Biochemist: The target is a DUF1788 domain-containing protein from Bacillota, possibly just one domain of it. Its site is mostly helical, with contributions from strands and a loop.

Target sequence: MMSNIEERLDQMEMFIKKPSFRQTKGKANEVNYWVFDYAPEDELIVRNRISCLKKKNLKEMDGFELVVYDLYDLIIDHLQKKNFMEKCYAQEEKRGIKKLQDAIRHTLKITDKENLLVQYITEHTAENAVVFLIGVGKCFPLLQAPEVFNKILYNMPQTFASVPMVLFYPGTYTEQELIIFNEYPEDNYYRAFRLVR

Starting 80-residue minibinder: MEELIDIVADFLVGFLKQWFKNVKLDTKKIKKEIKKILREEVKKRGKKRFSYLDLLTIIKKGDNYEKGIKILIKYKIKKN

Backbone model:
């Protein structure tokens, strides 16, 4: 097994600080999406490093604004705004977890171009940003994280193509597909590249 | 209330077994610790009703999420 998660996080920090990390748009019609995969046991180490990076980020010195979104927190906050939590009391005894998952997808418009998570990200992210998506593991069992991530990437407006987005993924990622929880090798078409091996 | 706590704890343990496919976990001890956290939080909050989603969120946000990860690390079963 590799190794030193701290060393991999150091490498990640070096990569995101390079100006070239934010400059892929003009040369090819490519999106700038990345995965940092890690063993689930390293969750707290990874989260602590991200917190430190956010606190230390200075736009003038670094040349970018680091923006961190916890996907689970976004989901819950939006459901609370929709009074979805109150509806759960009435439906739980009858419907089970599968129906809750379906209701969440519908409420957040996950599969639509009007995806509410995409709207939130585009409203709160500057053009000179580097975006970290965290909390992917926390979304299970409410949403399948590959589905959520792929639908965000699919629906992001073209004006954000140059904004790097890094998914912090507790699991194993191959360059050909996103594999989360080893049970859902979904469509392989919003390929994100591993940021650090 | 105890029934809902038990159901939610079972779901969280099932999730952890899938997440850590290649590692043996002491799921009985993990479940016991998760239920302790849920009981304490239910008591502190004083609500008459908690949904399934309420209890999941209790574990998945804030200090309880860190406690949960520490419990998981503590109760990994050593390799033979």
């Amino acid at each position: 097994m590799m190794s030193n998660i701290e060393e991999r996080l150091d490498q990640m920090e070096m990569f995101i600080k390079k100006p070239s990390f934010r400059q892929t748009k003009g040369k090819a019609n490519e999106v700038n999406y990345w995965v940092f995969d890690y063993a689930p046991e390293d969750e707290l180490i990874v989260r602590n490093r991200i917190s430190c990076l956010k606190k230390k980020n200075l736009k003038e010195m670094d040349g970018f604004e680091l923006v961190v979104y916890d996907l689970y927190d976004l989901i819950i906050d939006h459901l609370q705004k929709k009074n979805f939590m109150e509806k759960c009391y009435a439906q739980e005894e009858k419907r089970g977890i599968k129906k809750l998952q379906d209701a969440i997808r519908h409420t957040l418009k996950i599969t639509d171009k009007e995806n509410l998570l995409v709207q939130y990200i585009t409203e709160h992210t500057a053009e000179n940003a580097v975006v970290f998506l965290i909390g992917v593991g926390k979304c299970f069992p409410l949403l399948q994280a590959p589905e959520v991530f792929n639908k965000i990437l699919y629906n992001m407006p073209q004006t954000f193509a140059s904004v790097p987005m890094v998914l912090f993924y507790p699991g194993t990622y191959t360059e050909q597909e996103l594999i989360i929880f080893n049970e859902y090798p979904e469509d392989n078409y919003y390929r994100a590249f591993r940021l650090v091996r | 209330m105890e029934e809902l706590i038990d159901i939610v704890a079972d779901f969280l343990v099932g999730f952890l077994k899938q997440w850590f496919k290649n590692v043996k976990l002491d799921t009985k001890k993990i479940k016991k610790e998760i239920k302790k956290i849920l009981r304490e939080e239910v008591k502190k909050r004083g609500k008459k009703r908690f949904s399934y989603l309420d209890l999941l969120t209790i574990i998945k946000k804030g200090d309880n999420y860190e406690k949960g990860i520490k419990i998981l690390i503590k109760y990994k079963i050593k390799k033979n």

Structural biologist: The site mixes hydrophobic residues such as Met85, Phe140 and Leu142 with charged ones such as Glu41 and Lys138. Every structure and binding outcome here is predicted rather than measured.

Biochemist: Would the binder mutant Phe50→Asp be preferred over the start? That loop residue grazes target Tyr89 and Glu92.

Structural biologist: No, the start is predicted to bind better. The mutant has no reliable pose; perhaps a carboxylate is unwelcome near Glu92.

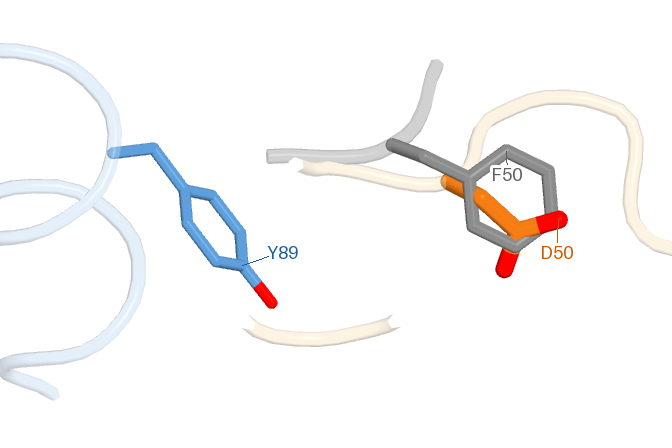
Phe50→Asp beside target Tyr89, with the old side chain gray, the new one orange and target residues blue. Each close-up shows one of several predicted models, with close polar atoms joined by dashes; only those that persist from model to model count as bonds in the text.

Biochemist: Is Arg49→Leu with Lys60→Glu stronger or weaker? Arg49 hydrogen-bonds to target Tyr89's backbone. Lys60, in helix 3, lies against target Tyr72 and bonds to the backbone of Lys138 and Phe140.

Structural biologist: Far weaker in the prediction, with no dependable placement. Glutamate cannot donate lysine's side-chain hydrogen bonds, a plausible cause, though either edit could be responsible.

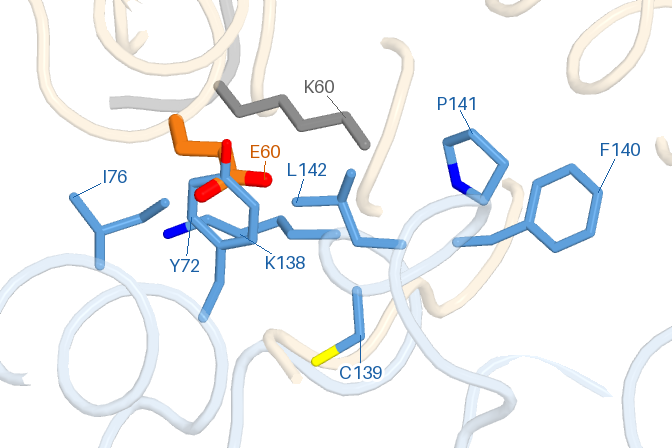
Lys60→Glu laid onto the earlier pose, near target Tyr72, Lys138 and Phe140.

Biochemist: Would Leu53→Tyr be worth keeping? This helix 3 leucine nestles among target Ile76, Phe84, Met85 and Leu142.

Structural biologist: No, predicted binding declines sharply, and the docking becomes uncertain. That hydrophobic pocket probably cannot accommodate a larger ring with a polar tip.

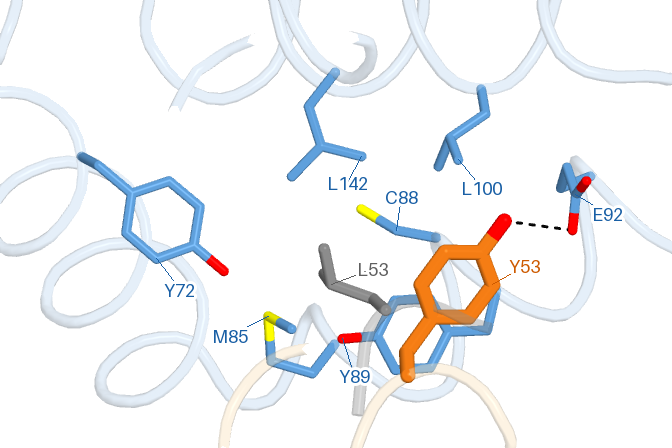
Leu53→Tyr among target Met85, Cys88 and Leu142.

Biochemist: Does Phe15→Met with Leu72→Met loosen the hold? Phe15, in helix 1, rests on target Phe140; Leu72, in helix 4, has no consistent target partner.

Structural biologist: No, the modelled hold becomes firmer, making this the current lead. Met15 keeps the Phe140 contact, binder Gln18 joins it, and Met72 brushes target Pro40. Flexible methionine may fit better against Phe140, but the edits' contributions cannot be separated.

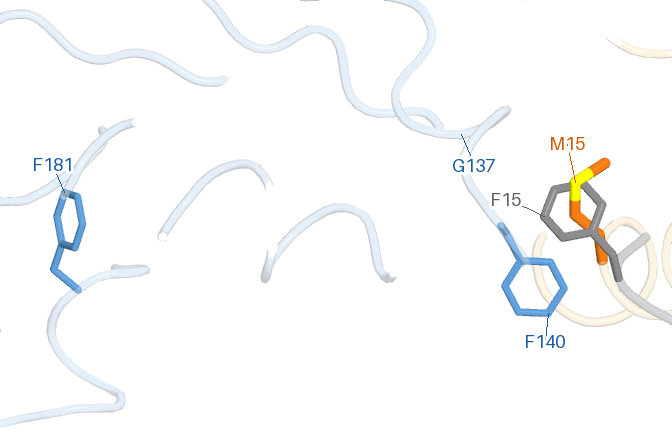
Phe15→Met near target Gly137, Phe140 and Phe181.

Biochemist: Would Phe50→Gln with Lys76→Gly be preferred over the current lead? Phe50 skims target Tyr89, and loop residue Lys76 forms a salt bridge with target Glu41.

Structural biologist: No, the lead is expected to bind far better. No convincing pose emerges. Losing the salt bridge, the aromatic ring or both could explain it.

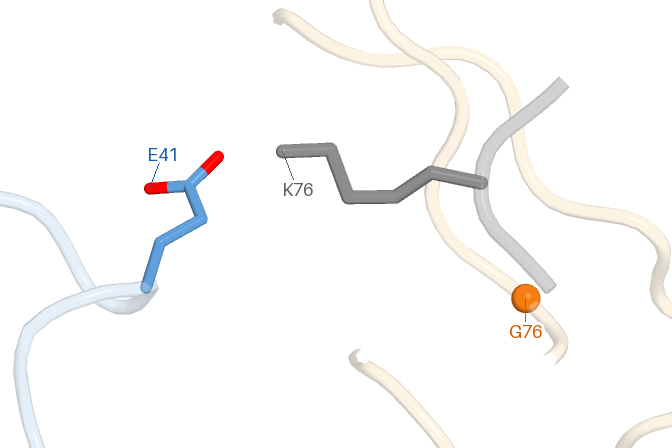
Lys76→Gly beside target Glu41.

Biochemist: Is Met15→Leu, at the contact with target Phe140, stronger or weaker?

Structural biologist: Weaker, as modelled. Leucine still meets Phe140, but binder Phe11, Thr57 and Lys60 lose their packing against target Ile97, Tyr72 and Lys138, respectively. Its branching may shift how the binder sits.

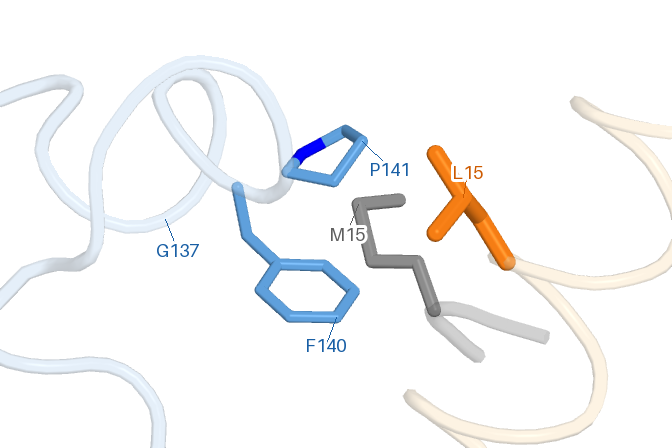
Met15→Leu near target Gly137, Phe140 and Pro141.

Biochemist: Would Met15→Lys be worth adopting at that same contact?

Structural biologist: No, computed binding declines. Lysine reaches target Phe140, but binder Gln18 leaves that ring and Phe11 leaves target Ile97. An unbranched chain apparently isn't enough when it carries a charge.

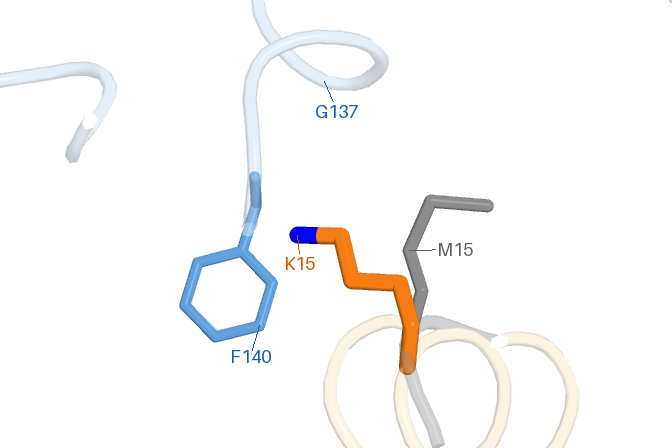
Met15→Lys near target Gly137 and Phe140.

Biochemist: Does Gln18→Ile with Trp19→Tyr reduce the hold? In helix 1, Gln18 touches target Phe140, while Trp19 lies against target Pro40, Gly137 and Pro170.

Structural biologist: Yes, the predicted hold is reduced. Ile18 moves to target Tyr184. Tyr19 hydrogen-bonds to target Glu43 and Pro40's backbone, while binder Tyr65 loses its own bond to Glu43. The new bonds may not repay the lost packing, though neither edit is isolated.

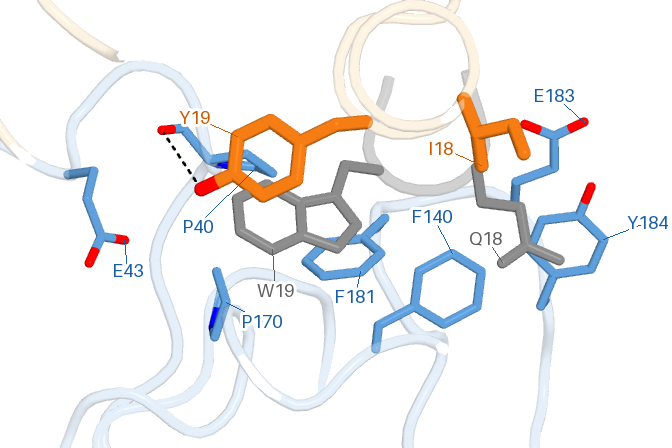
Trp19→Tyr and Gln18→Ile near target Pro40, Glu43, Phe140 and Tyr184.

Biochemist: Would Ser51→Phe be preferred? This loop serine sits against target Tyr89.

Structural biologist: No, neither is predicted to bind better. The ring adds target Glu92, and binder Leu53 gains target Tyr89 and Leu100 but loses Ile76. With other contacts also shifting, gains and losses seem to cancel.

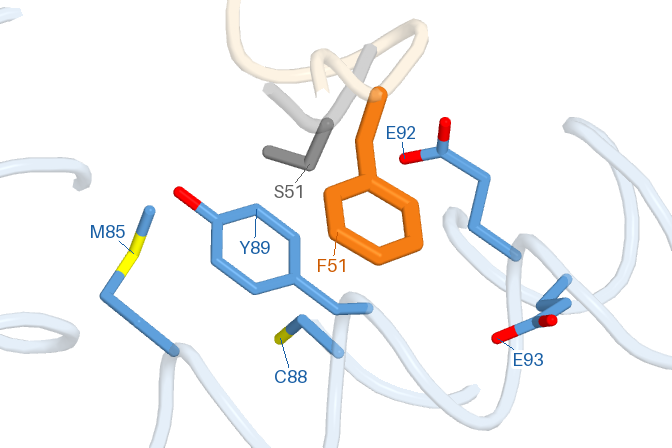
Ser51→Phe near target Cys88, Tyr89 and Glu92.

Biochemist: Is Phe11→Asp with Phe50→Tyr stronger or weaker? Phe11, in helix 1, leans on target Ile97, and Phe50 only grazes target Tyr89.

Structural biologist: Stronger by prediction, so both enter the current lead. Asp11 meets target Pro141, Tyr50 lightly touches target Tyr89 and Glu92, and binder Thr57 loses its packing with target Tyr72. These contacts don't explain the gain or reveal which edit supplies it.

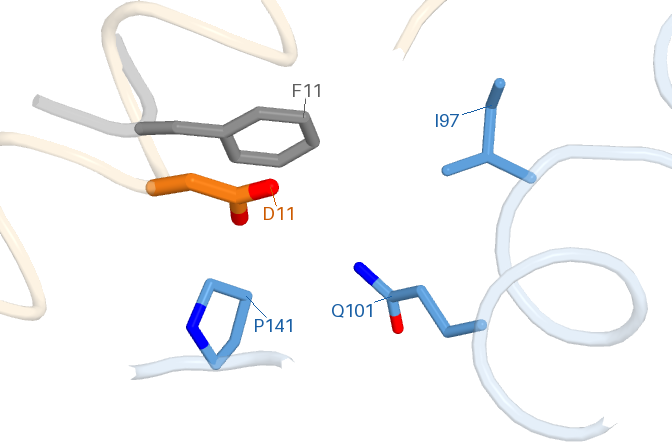
Phe11→Asp near target Ile97, Gln101 and Pro141.

Biochemist: Would Thr57→Arg be worth keeping? That helix 3 threonine now just brushes target Tyr72 and Ile76.

Structural biologist: No, modelled binding falls steeply, leaving no trustworthy pose. Arginine is probably too long for the space against that target helix.

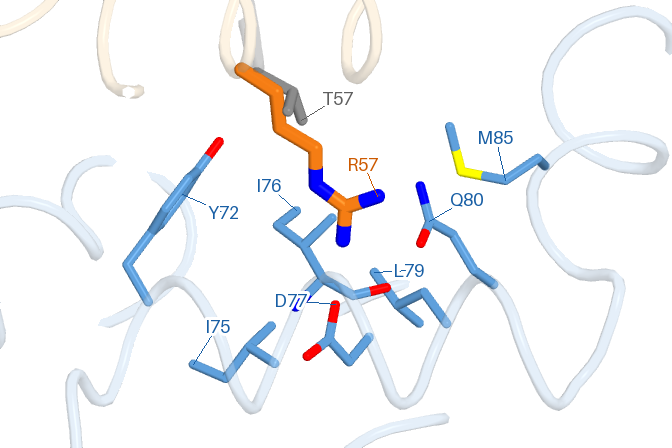
Thr57→Arg laid onto the earlier pose, near target Tyr72, Ile76 and Asp77.

Biochemist: Does Gly68→Leu weaken the hold? This helix 4 glycine makes no lasting contact with the target.

Structural biologist: No, the computed hold tightens, and this becomes the current lead. Leu68 also lacks a steady target contact, but binder Thr57 and Met72 settle against target Tyr72 and Pro40, respectively. Binder Trp19 loses contact with target Glu43, and Lys47 its bond to target Tyr89. Leucine favors helices more than glycine does, so it may steady the fold.

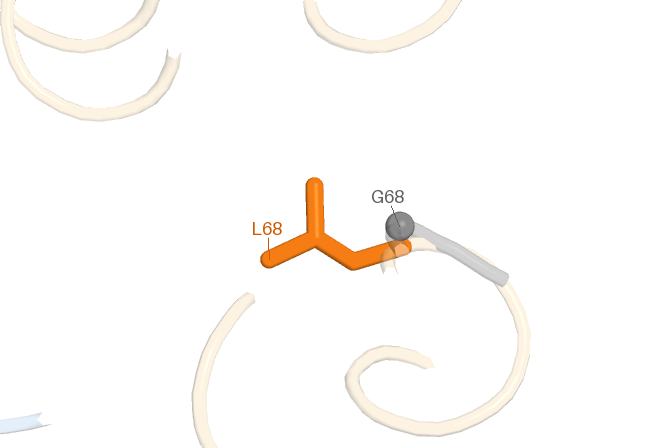
Gly68→Leu, with no target residue close enough to draw.

Biochemist: Would Phe20→Asn be preferred? This loop phenylalanine covers target Pro40 and Glu41.

Structural biologist: Yes, it is predicted to bind better and becomes the current lead. Asn20 retains only Pro40. A small polar group may suit the neighborhood of charged Glu41 better than a hydrophobic ring.

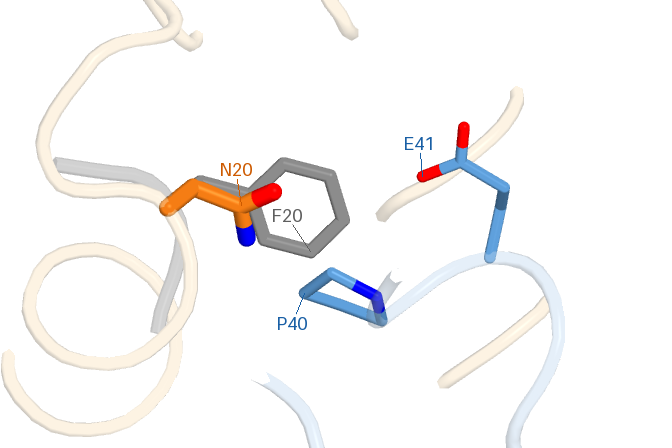
Phe20→Asn beside target Pro40 and Glu41.

Biochemist: Is Lys21→Arg with Lys76→Arg stronger or weaker? Both sit in loops, Lys21 just reaching target Glu177 and Lys76 pairing with target Glu41.

Structural biologist: About on par in the prediction, so the lead stays. Arg21 forms a salt bridge with Glu177 and bonds to target Thr172's backbone, while Arg76 preserves the Glu41 bridge. Competition from water may limit what the added contacts are worth.

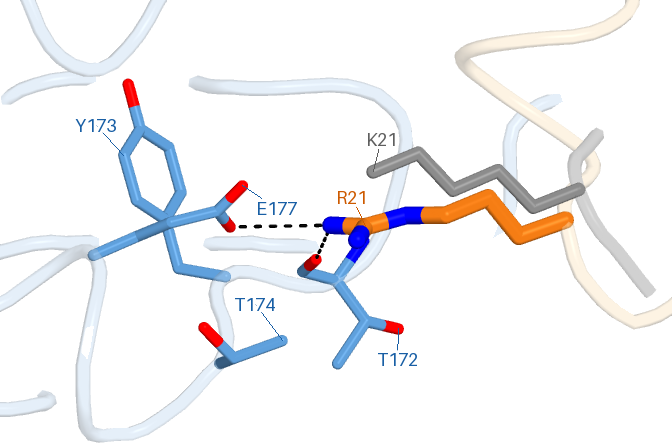
Lys21→Arg near target Thr172 and Glu177.

Biochemist: Would Met15→Glu with Lys21→Met be worth adopting? Met15 now lies against target Lys138 and Phe140, and Lys21 skims target Glu177.

Structural biologist: No, expected binding drops greatly. Glu15 keeps only Phe140, and Met21 has no stable partner. Binder Asp11 leaves target Pro141, while Trp19 and Tyr65 lose hydrogen bonds to target Gly137 and Glu43. Charge at position 15 is a likely cause, echoing the lysine mutant, although Met21 may contribute.

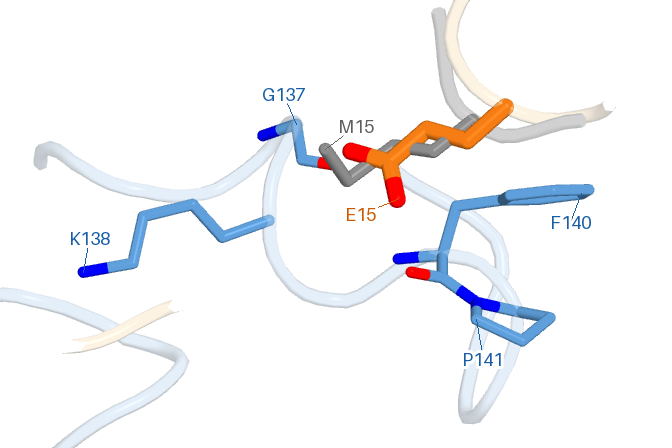
Met15→Glu near target Gly137, Lys138 and Phe140.

Biochemist: Does Asp54→Ala with Glu66→Val reduce the hold? Asp54, in helix 3, grazes target Met85 and Tyr89; Glu66, in helix 4, rests on target Leu44.

Structural biologist: No, the modelled hold is essentially unaffected, and the lead stays. Ala54 still brushes Met85 and Val66 meets Leu44, suggesting neither carboxylate is essential.

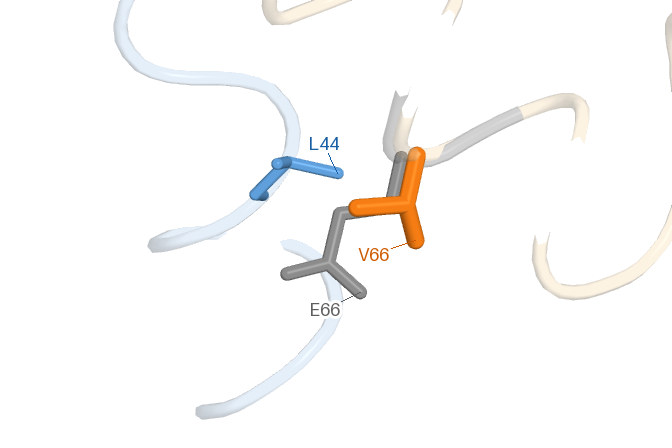
Glu66→Val beside target Leu44.

Biochemist: Which design comes out best overall?

Structural biologist: The one carrying Phe11→Asp, Phe15→Met, Phe20→Asn, Phe50→Tyr, Gly68→Leu and Leu72→Met. It is predicted to bind far better than the start, with a confidently modelled interface.

Final sequence: MEELIDIVADDLVGMLKQWNKNVKLDTKKIKKEIKKILREEVKKRGKKRYSYLDLLTIIKKGDNYEKLIKIMIKYKIKKN

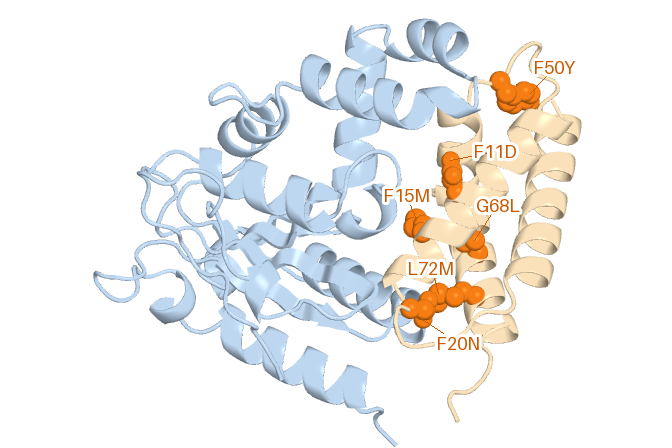
The final complex, target pale blue and binder pale orange, with side chains that differ from the start as orange spheres.

Biochemist: What does this target want from a binder?

Structural biologist: The predictions favor leucine at binder position 53 in the pocket around target Met85 and Leu142, a compact threonine at 57, and lysine at 60 to bond with the target backbone. On helix 1, they favor neutral, flexible methionine at 15 against target Phe140, and Gln18 together with Trp19, followed by a small polar residue at 20. Binder Tyr65 and Ile69 cover target Glu43 and Leu44, though neither is varied. Lysine or arginine at 76 pairs with target Glu41, and leucine at 68 seems to help indirectly.

They disfavor charge or leucine's branching at 15, added bulk at 53 or 57, and aspartate in place of the aromatic ring at 50. Extra contacts at 21 or 51 bring no clear predicted benefit.